# Substitutions in a minibinder against a fungal copper-binding protein

The binder covered a mostly helical surface on a four-helix bundle copper-binding protein from Glomeromycetes. On this surface, exposed phenylalanine, methionine and leucine side chains lie among charged and small polar residues. Nothing here was made or assayed, and all structures and outcomes are computed predictions.

Target sequence: MAQTSKSNFEQMKYCMDSSAACLNCAEHASDEGCARTCRINAELASCTAKLMSLNAPQLNTLIDLTIKSSKECAEMCIKHKNDHCQTCAHSCQNLAQSLRQVTE

Starting binder sequence: NPDELTEDEEAFIEFTLALLKVLRYVPRSDLESGKEANAGDEAVVEYFDILIEGREKGEEAVREKLPEFVKKYRGSLQTAMRQGLAVVTNN

Modelled complex:
Amino acid sequence: MAQTSKSNFEQMKYCMDSSAACLNCAEHASDEGCARTCRINAELASCTAKLMSLNAPQLNTLIDLTIKSSKECAEMCIKHKNDHCQTCAHSCQNLAQSLRQVTE
Amino acid sequence: NPDELTEDEEAFIEFTLALLKVLRYVPRSDLESGKEANAGDEAVVEYFDILIEGREKGEEAVREKLPEFVKKYRGSLQTAMRQGLAVVTNN
């Protein structure tokens, strides 16, 4: 059982970065599938931050779902050359990495 | 060391700067409503003032204010963060 109590603000920061990057990507994306995936991830990331702040009992289940969503979002967005898609992909990769540390 | 920020406190500042990026998609009136809902908590009210200023003028307008906020309200950071997050997910 890993202790991740040093900075819950850090995980919530990654949630906010990813949510913001995904909202921006969804707003400017020409690929409808990418935009939809980004909107879903933005919702999951924001909800994850909120449940972390509340110490919700469903947190681990939501984290698992958000890790999956972030990986899918990153894989889709990295294929598009423009800045907003690349930023979204990297923010989603960072979020997935940060969240894996919490579930350990 | 009240003049030094801990790693956790620096992470709070970085969280707040990231939150400001999301707050561009939140109506100003929702931030004002969150502030009014917390009128009895001085730290939360001041946090909302920082969030509103950062949303309206950009994060650079508030970067210097965040360390001062942390030093003044160290016991209130979790509460401030929770109330700031509440306006993001309450559409």

The 91-residue binder met the target mainly through its helices 1 and 5. Each variant was built on the best design so far, called the parent, and compared with it. Substituted residues always belong to the binder, and the residues they touch belong to the target.

1. The first variant changed Ala11 to Met, Leu19 to Gly and Leu85 to Ala. Ala11 had grazed target Ser7, Phe9 and Glu10, both leucines had rested on Met16, and Leu85 had also reached Ala49. Predicted binding was reduced. Met11 settled against Phe9 and Glu10, but Gly19 and Ala85 hardly reached the target. Uncovering the hydrophobic Met16 probably outweighed the gains, which included a salt bridge from binder Arg24 to target Glu27.

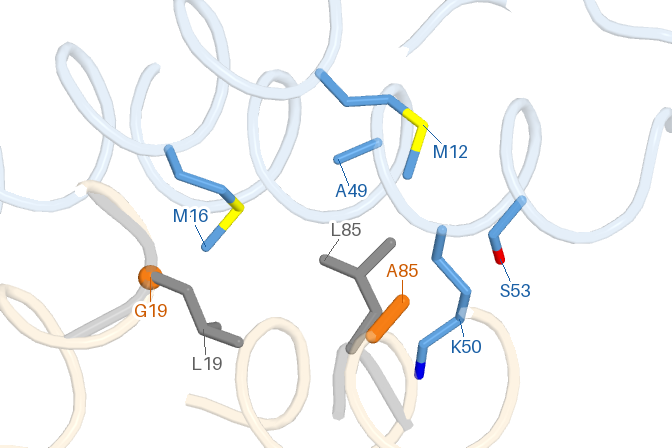
Leu85 to Ala and Leu19 to Gly near target Met16, Ala49 and Ser53, with old side chains gray, new ones orange and target residues blue. The close-ups each come from a single predicted structure, whose polar contacts are dashed; only those that persist from model to model count as bonds in the text.

2. Phe15, which lay across target Met12, Lys13 and Met16, became Leu, and Lys21, salt-bridged to Asp17, became Tyr. The variant ranked far worse and had no reliable binding pose. Leucine offers less surface than an aromatic ring and tyrosine lacks a positive charge, so either substitution could have been responsible.

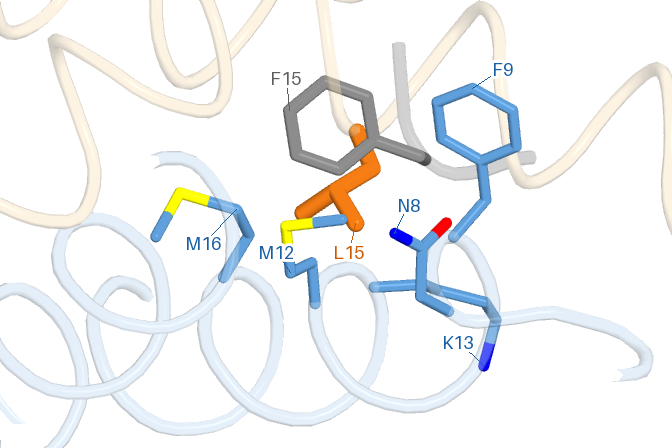
Phe15 to Leu, laid onto the parent's pose, beside target Met12, Lys13 and Met16.

3. Next came Tyr25 to Met, Gln78 to Ile and Leu85 to Tyr. Tyr25 had leaned on target Leu23, Gln78 had hydrogen-bonded to Asn8 and touched Phe9, and Leu85 had covered Met16 and Ala49. Computed binding went down sharply. The complex was too uncertain to interpret, though tyrosine may have been too bulky at position 85.

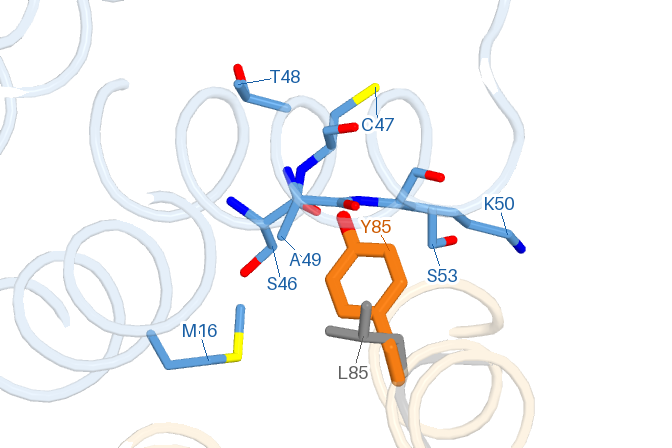
Leu85 to Tyr, overlaid on the parent's pose, near target Met16, Ala49 and Lys50.

4. This variant changed Ala18 to Trp and Ala86 to Asp. Ala18 had sat against target Lys13 and Met16, while Ala86 had only brushed Lys50. Predicted binding was greatly reduced, and no dependable pose emerged. A space that suited a methyl group plausibly could not hold an indole ring, although Asp86 may also have contributed.

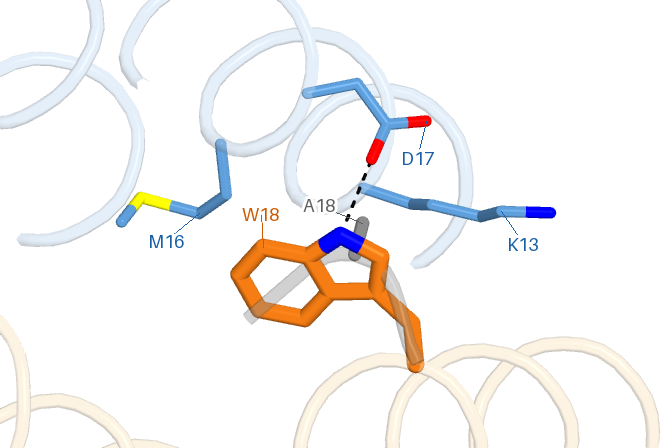
Ala18 to Trp beside target Lys13, Met16 and Asp17.

5. Arg24, which had no stable target contact, became Ala, and Gln78, the partner of target Asn8 and Phe9, became Lys. The variant ranked better and became the parent. Ala24 made no lasting contact either, and Lys78 only skimmed Thr4, Ser5, Lys6 and Phe9. These contacts do not explain the gain, but the hydrogen bond to Asn8 was evidently dispensable.

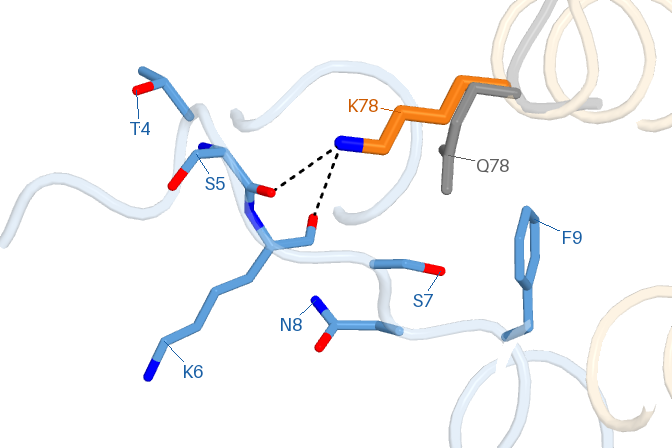
Gln78 to Lys beside target residues Thr4 through Phe9.

6. The substitutions were Ala11 to Asn, Glu14 to Asp and Arg82 to Ser. Ala11 had touched target Phe9, Glu14 had touched Lys13, and Arg82 had lain along Ser53 and Leu54, hydrogen-bonding to the Ser53 backbone. Computed binding went down. Asn11 and Asp14 kept their partners, but Ser82 fell out of contact, and binder Asp8 left Phe9. Losing arginine's long reach was a likely cost.

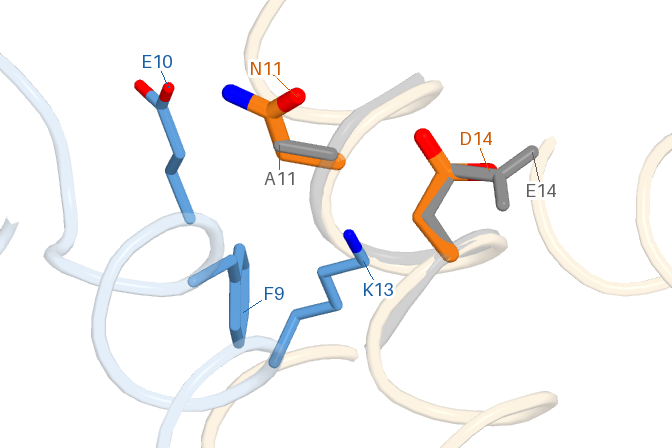
Ala11 to Asn and Glu14 to Asp near target Phe9, Glu10 and Lys13.

7. Helix 1 received Ala11 to Pro, Phe12 to Met and Ala18 to Gln. The first two positions had contacted target Phe9, and the third Lys13. The result ranked far worse, with no trustworthy pose. Proline lacks the backbone NH that a helix uses for hydrogen bonding, making it a suspect, but lost aromatic packing or crowding by Gln18 could also have mattered.

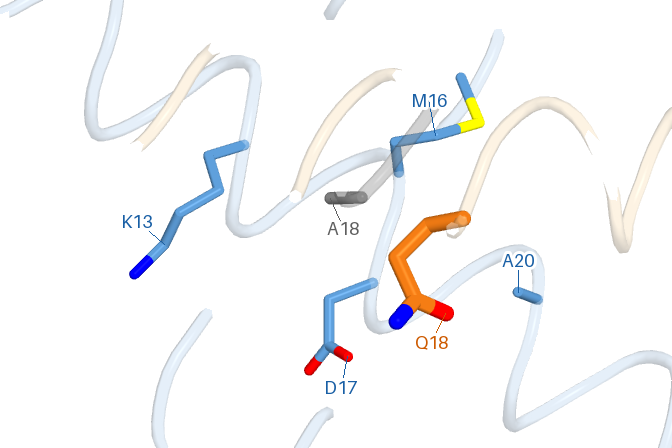
Ala18 to Gln near target Lys13, Met16, Asp17 and Ala20.

8. Lys21 to Pro was paired with Arg82 to Ile. The lysine had formed the salt bridge to target Asp17, and the arginine had engaged Ser53 and Leu54. Predicted binding fell steeply. Ile82 still touched both residues, though without the hydrogen bond, while Pro21 merely grazed Ala20. The missing salt bridge and a proline within helix 1 were the likelier causes.

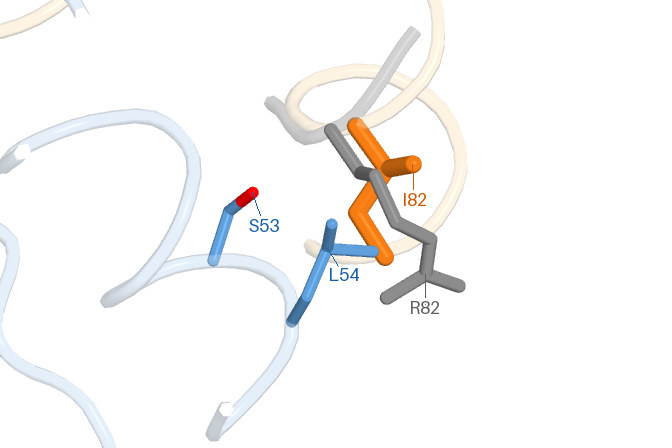
Arg82 to Ile beside target Ser53 and Leu54.

9. Phe12, resting on target Phe9, became Tyr, and Lys21, paired with Asp17, became Asp. This variant ranked far below the parent. Tyr12 preserved the aromatic contact, but Asp21 put a negative charge close to Asp17. Turning attraction into repulsion probably did most of the damage.

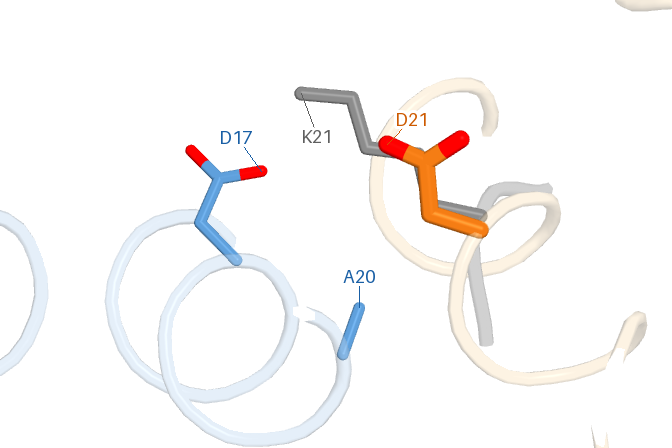
Lys21 to Asp near target Asp17 and Ala20.

10. Phe15 to Leu returned, now with Tyr25 to Gln. The two rings had covered target Met12, Lys13 and Met16, and Leu23, respectively. Computed binding dropped a long way, and the binder could not be placed reliably. Both variants containing Leu15 had fared alike, suggesting that this site needed the broad ring, although neither isolated the substitution.

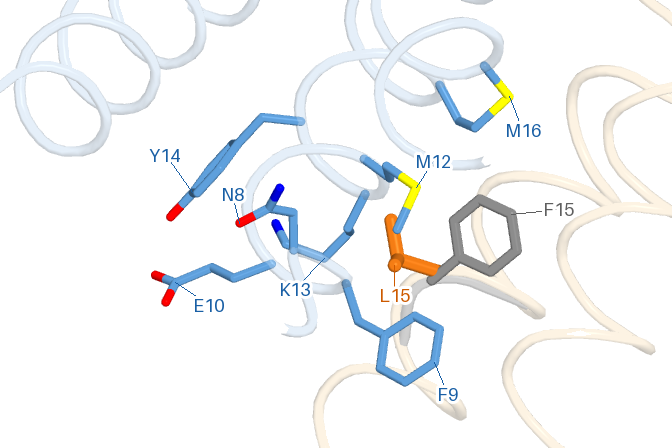
Phe15 to Leu, superimposed on the parent's pose, near target Phe9, Met12, Lys13 and Met16.

11. This variant changed Ala11 to Glu and Ala18 to Ser, where the alanines had touched target Phe9 and Lys13, respectively. Predicted binding was improved, and both substitutions were carried forward. Ser18 stayed against Lys13 and added a hydrogen bond to Asp17. That small polar addition probably supplied the gain, since Glu11 sat near the like-charged Glu10 and binder Arg82 lost its hydrogen bond.

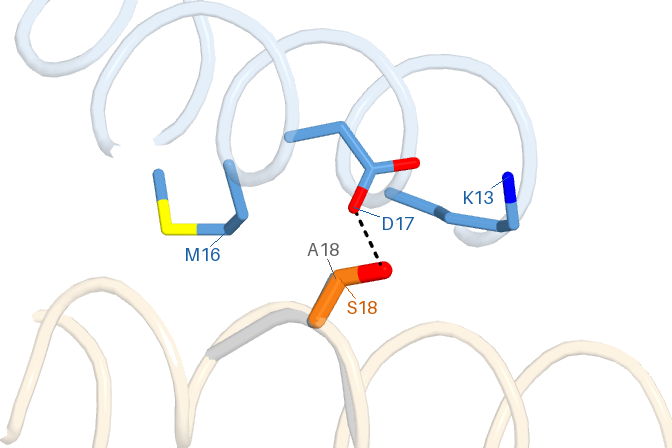
Ala18 to Ser beside target Lys13, Met16 and Asp17.

12. Glu11 to Ala was combined with Gly34 to Ala and Met81 to Ala. Glu11 had been close to target Glu10, Gly34 had no steady contact, and Met81 had pressed on Phe9, Met12 and Ser53. The variant ranked better and replaced the parent. Ala11 and binder Leu77 now met Phe9, Ala81 only brushed Phe9 and Met12, and Ala34 still had no partner. Relief of charge repulsion, a steadier helix 2 or an easier fit around Phe9 could each have helped.

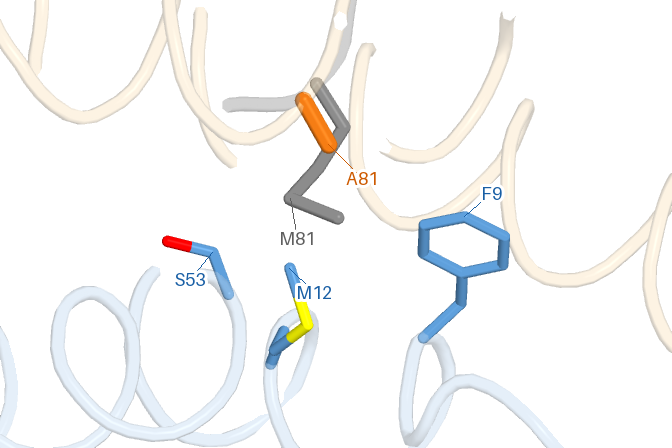
Met81 to Ala near target Phe9, Met12 and Ser53.

13. The next substitutions were Ala11 to Leu, Phe15 to Ile and Leu19 to Ile. Together, the old residues had covered target Phe9, Met12, Lys13 and Met16. Predicted binding was much reduced, leaving no credible pose. All the replacements were hydrophobic, so shape probably mattered: isoleucine branches near the backbone and cannot reproduce a flat ring.

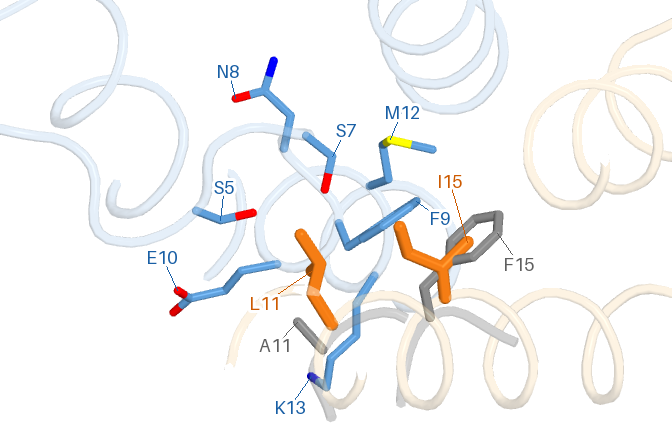
Ala11 to Leu and Phe15 to Ile, laid onto the parent's pose, near target Phe9, Glu10, Met12 and Lys13.

14. Here the changes were Glu14 to Arg, Val22 to Ile and Arg82 to Ser. Glu14 had touched target Lys13, Val22 had touched Met16 and Ala20, and Arg82 had touched Ser53 and Leu54. The variant ranked worse. Arg14 gained a salt bridge to Glu10, but Ile22 traded Met16 for Ser19 and Leu23, and Ser82 scarcely reached its partners. Thinner cover over Met16 and Leu54 may have outweighed the new charge pair.

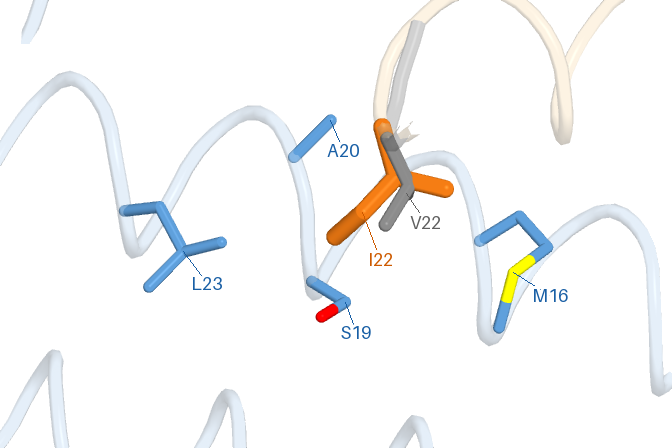
Val22 to Ile near target Met16, Ser19, Ala20 and Leu23.

15. Leu85, which contacted target Met16, Ala49 and Lys50, became Asn. Asn90, a loop residue hydrogen-bonded to Glu43 and Ser46, became Tyr. Computed binding went far down, and the pose was uncertain. A polar amide probably suited the greasy site poorly, and tyrosine was unlikely to reproduce the short asparagine's hydrogen bonds.

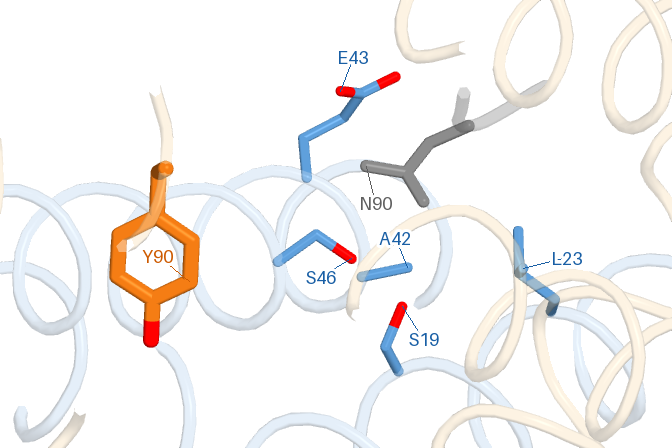
Asn90 to Tyr, overlaid on the parent's pose, near target Ala42, Glu43 and Ser46.

16. This variant carried Asp8 to Leu, Leu19 to Phe and Tyr25 to Ala. Asp8 had hydrogen-bonded to target Ser7 and touched Phe9, Leu19 had rested on Met16, and Tyr25 on Leu23. It ranked far worse. The binder shifted position, and none of the new residues held a steady contact. Altering both ends and the middle of helix 1 may have unseated it.

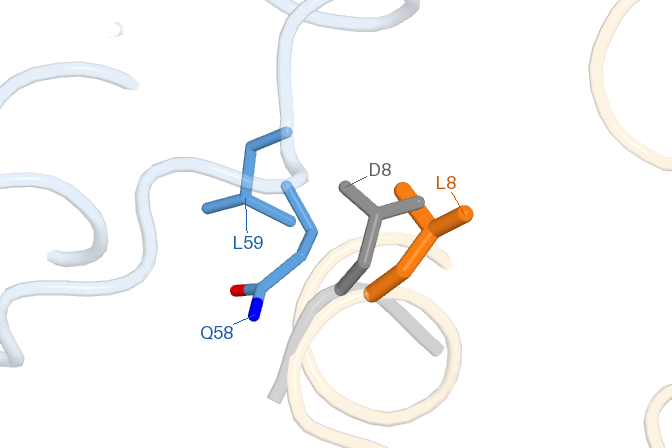
Asp8 to Leu, with the parent laid onto the new pose, near target Gln58 and Leu59.

17. Leu19 to Val was joined by Leu85 to Ile. Both leucines had contacted target Met16, and Leu85 had also met Ala49 and Lys50. Predicted binding was reduced. Val19 hardly reached Met16, Ile85 kept only Ala49 and Lys50, and binder Asn90 lost its hydrogen bond to Ser46. Side chains branched near the backbone seemed to lack leucine's reach toward Met16.

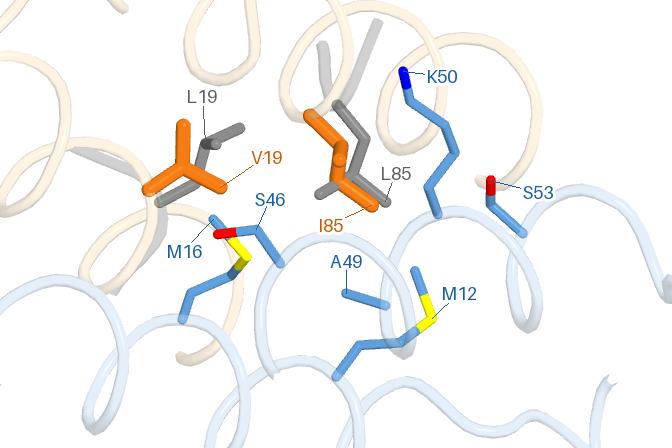
Leu85 to Ile and Leu19 to Val near target Met16, Ala49 and Lys50.

The best design was variant 12, which ranked far better than the start and had a confidently predicted interface. It carried Ala18 to Ser, Arg24 to Ala, Gly34 to Ala, Gln78 to Lys and Met81 to Ala.

Final binder sequence: NPDELTEDEEAFIEFTLSLLKVLAYVPRSDLESAKEANAGDEAVVEYFDILIEGREKGEEAVREKLPEFVKKYRGSLKTAARQGLAVVTNN

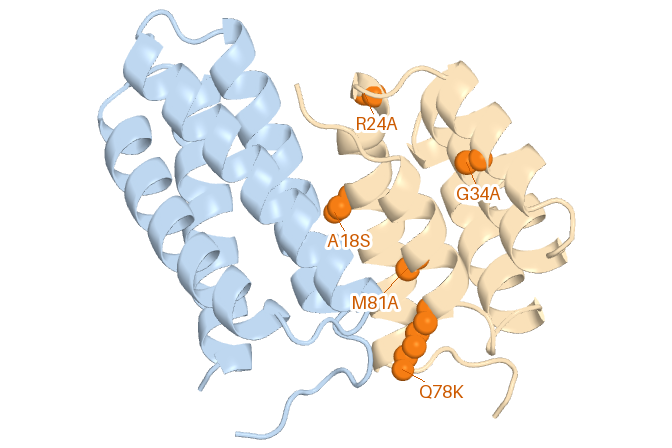
The final complex, with the target pale blue, the binder pale orange and side chains that differ from the start as orange spheres.

Because substitutions came in groups, the lessons for single positions are inferences. The predictions favor close hydrophobic cover of target Met16 by binder Phe15, Leu19, Val22 and Leu85, with the Phe15 ring also spanning Met12 and Lys13. On either side, they favor keeping binder Ala11 and Phe12 against target Phe9, and Tyr25 against Leu23, while alanine sufficed at binder position 81.

Around this core, the predictions favor a positive Lys21 and a small hydrogen-bonding Ser18 facing target Asp17, a long Arg82 over Ser53 and Leu54, and Asn90 bonding to Glu43 and Ser46. They argue against shortening or reshaping the side chains around target Met16, adding bulk at binder position 18, placing a negative charge opposite Asp17 and putting proline in helix 1.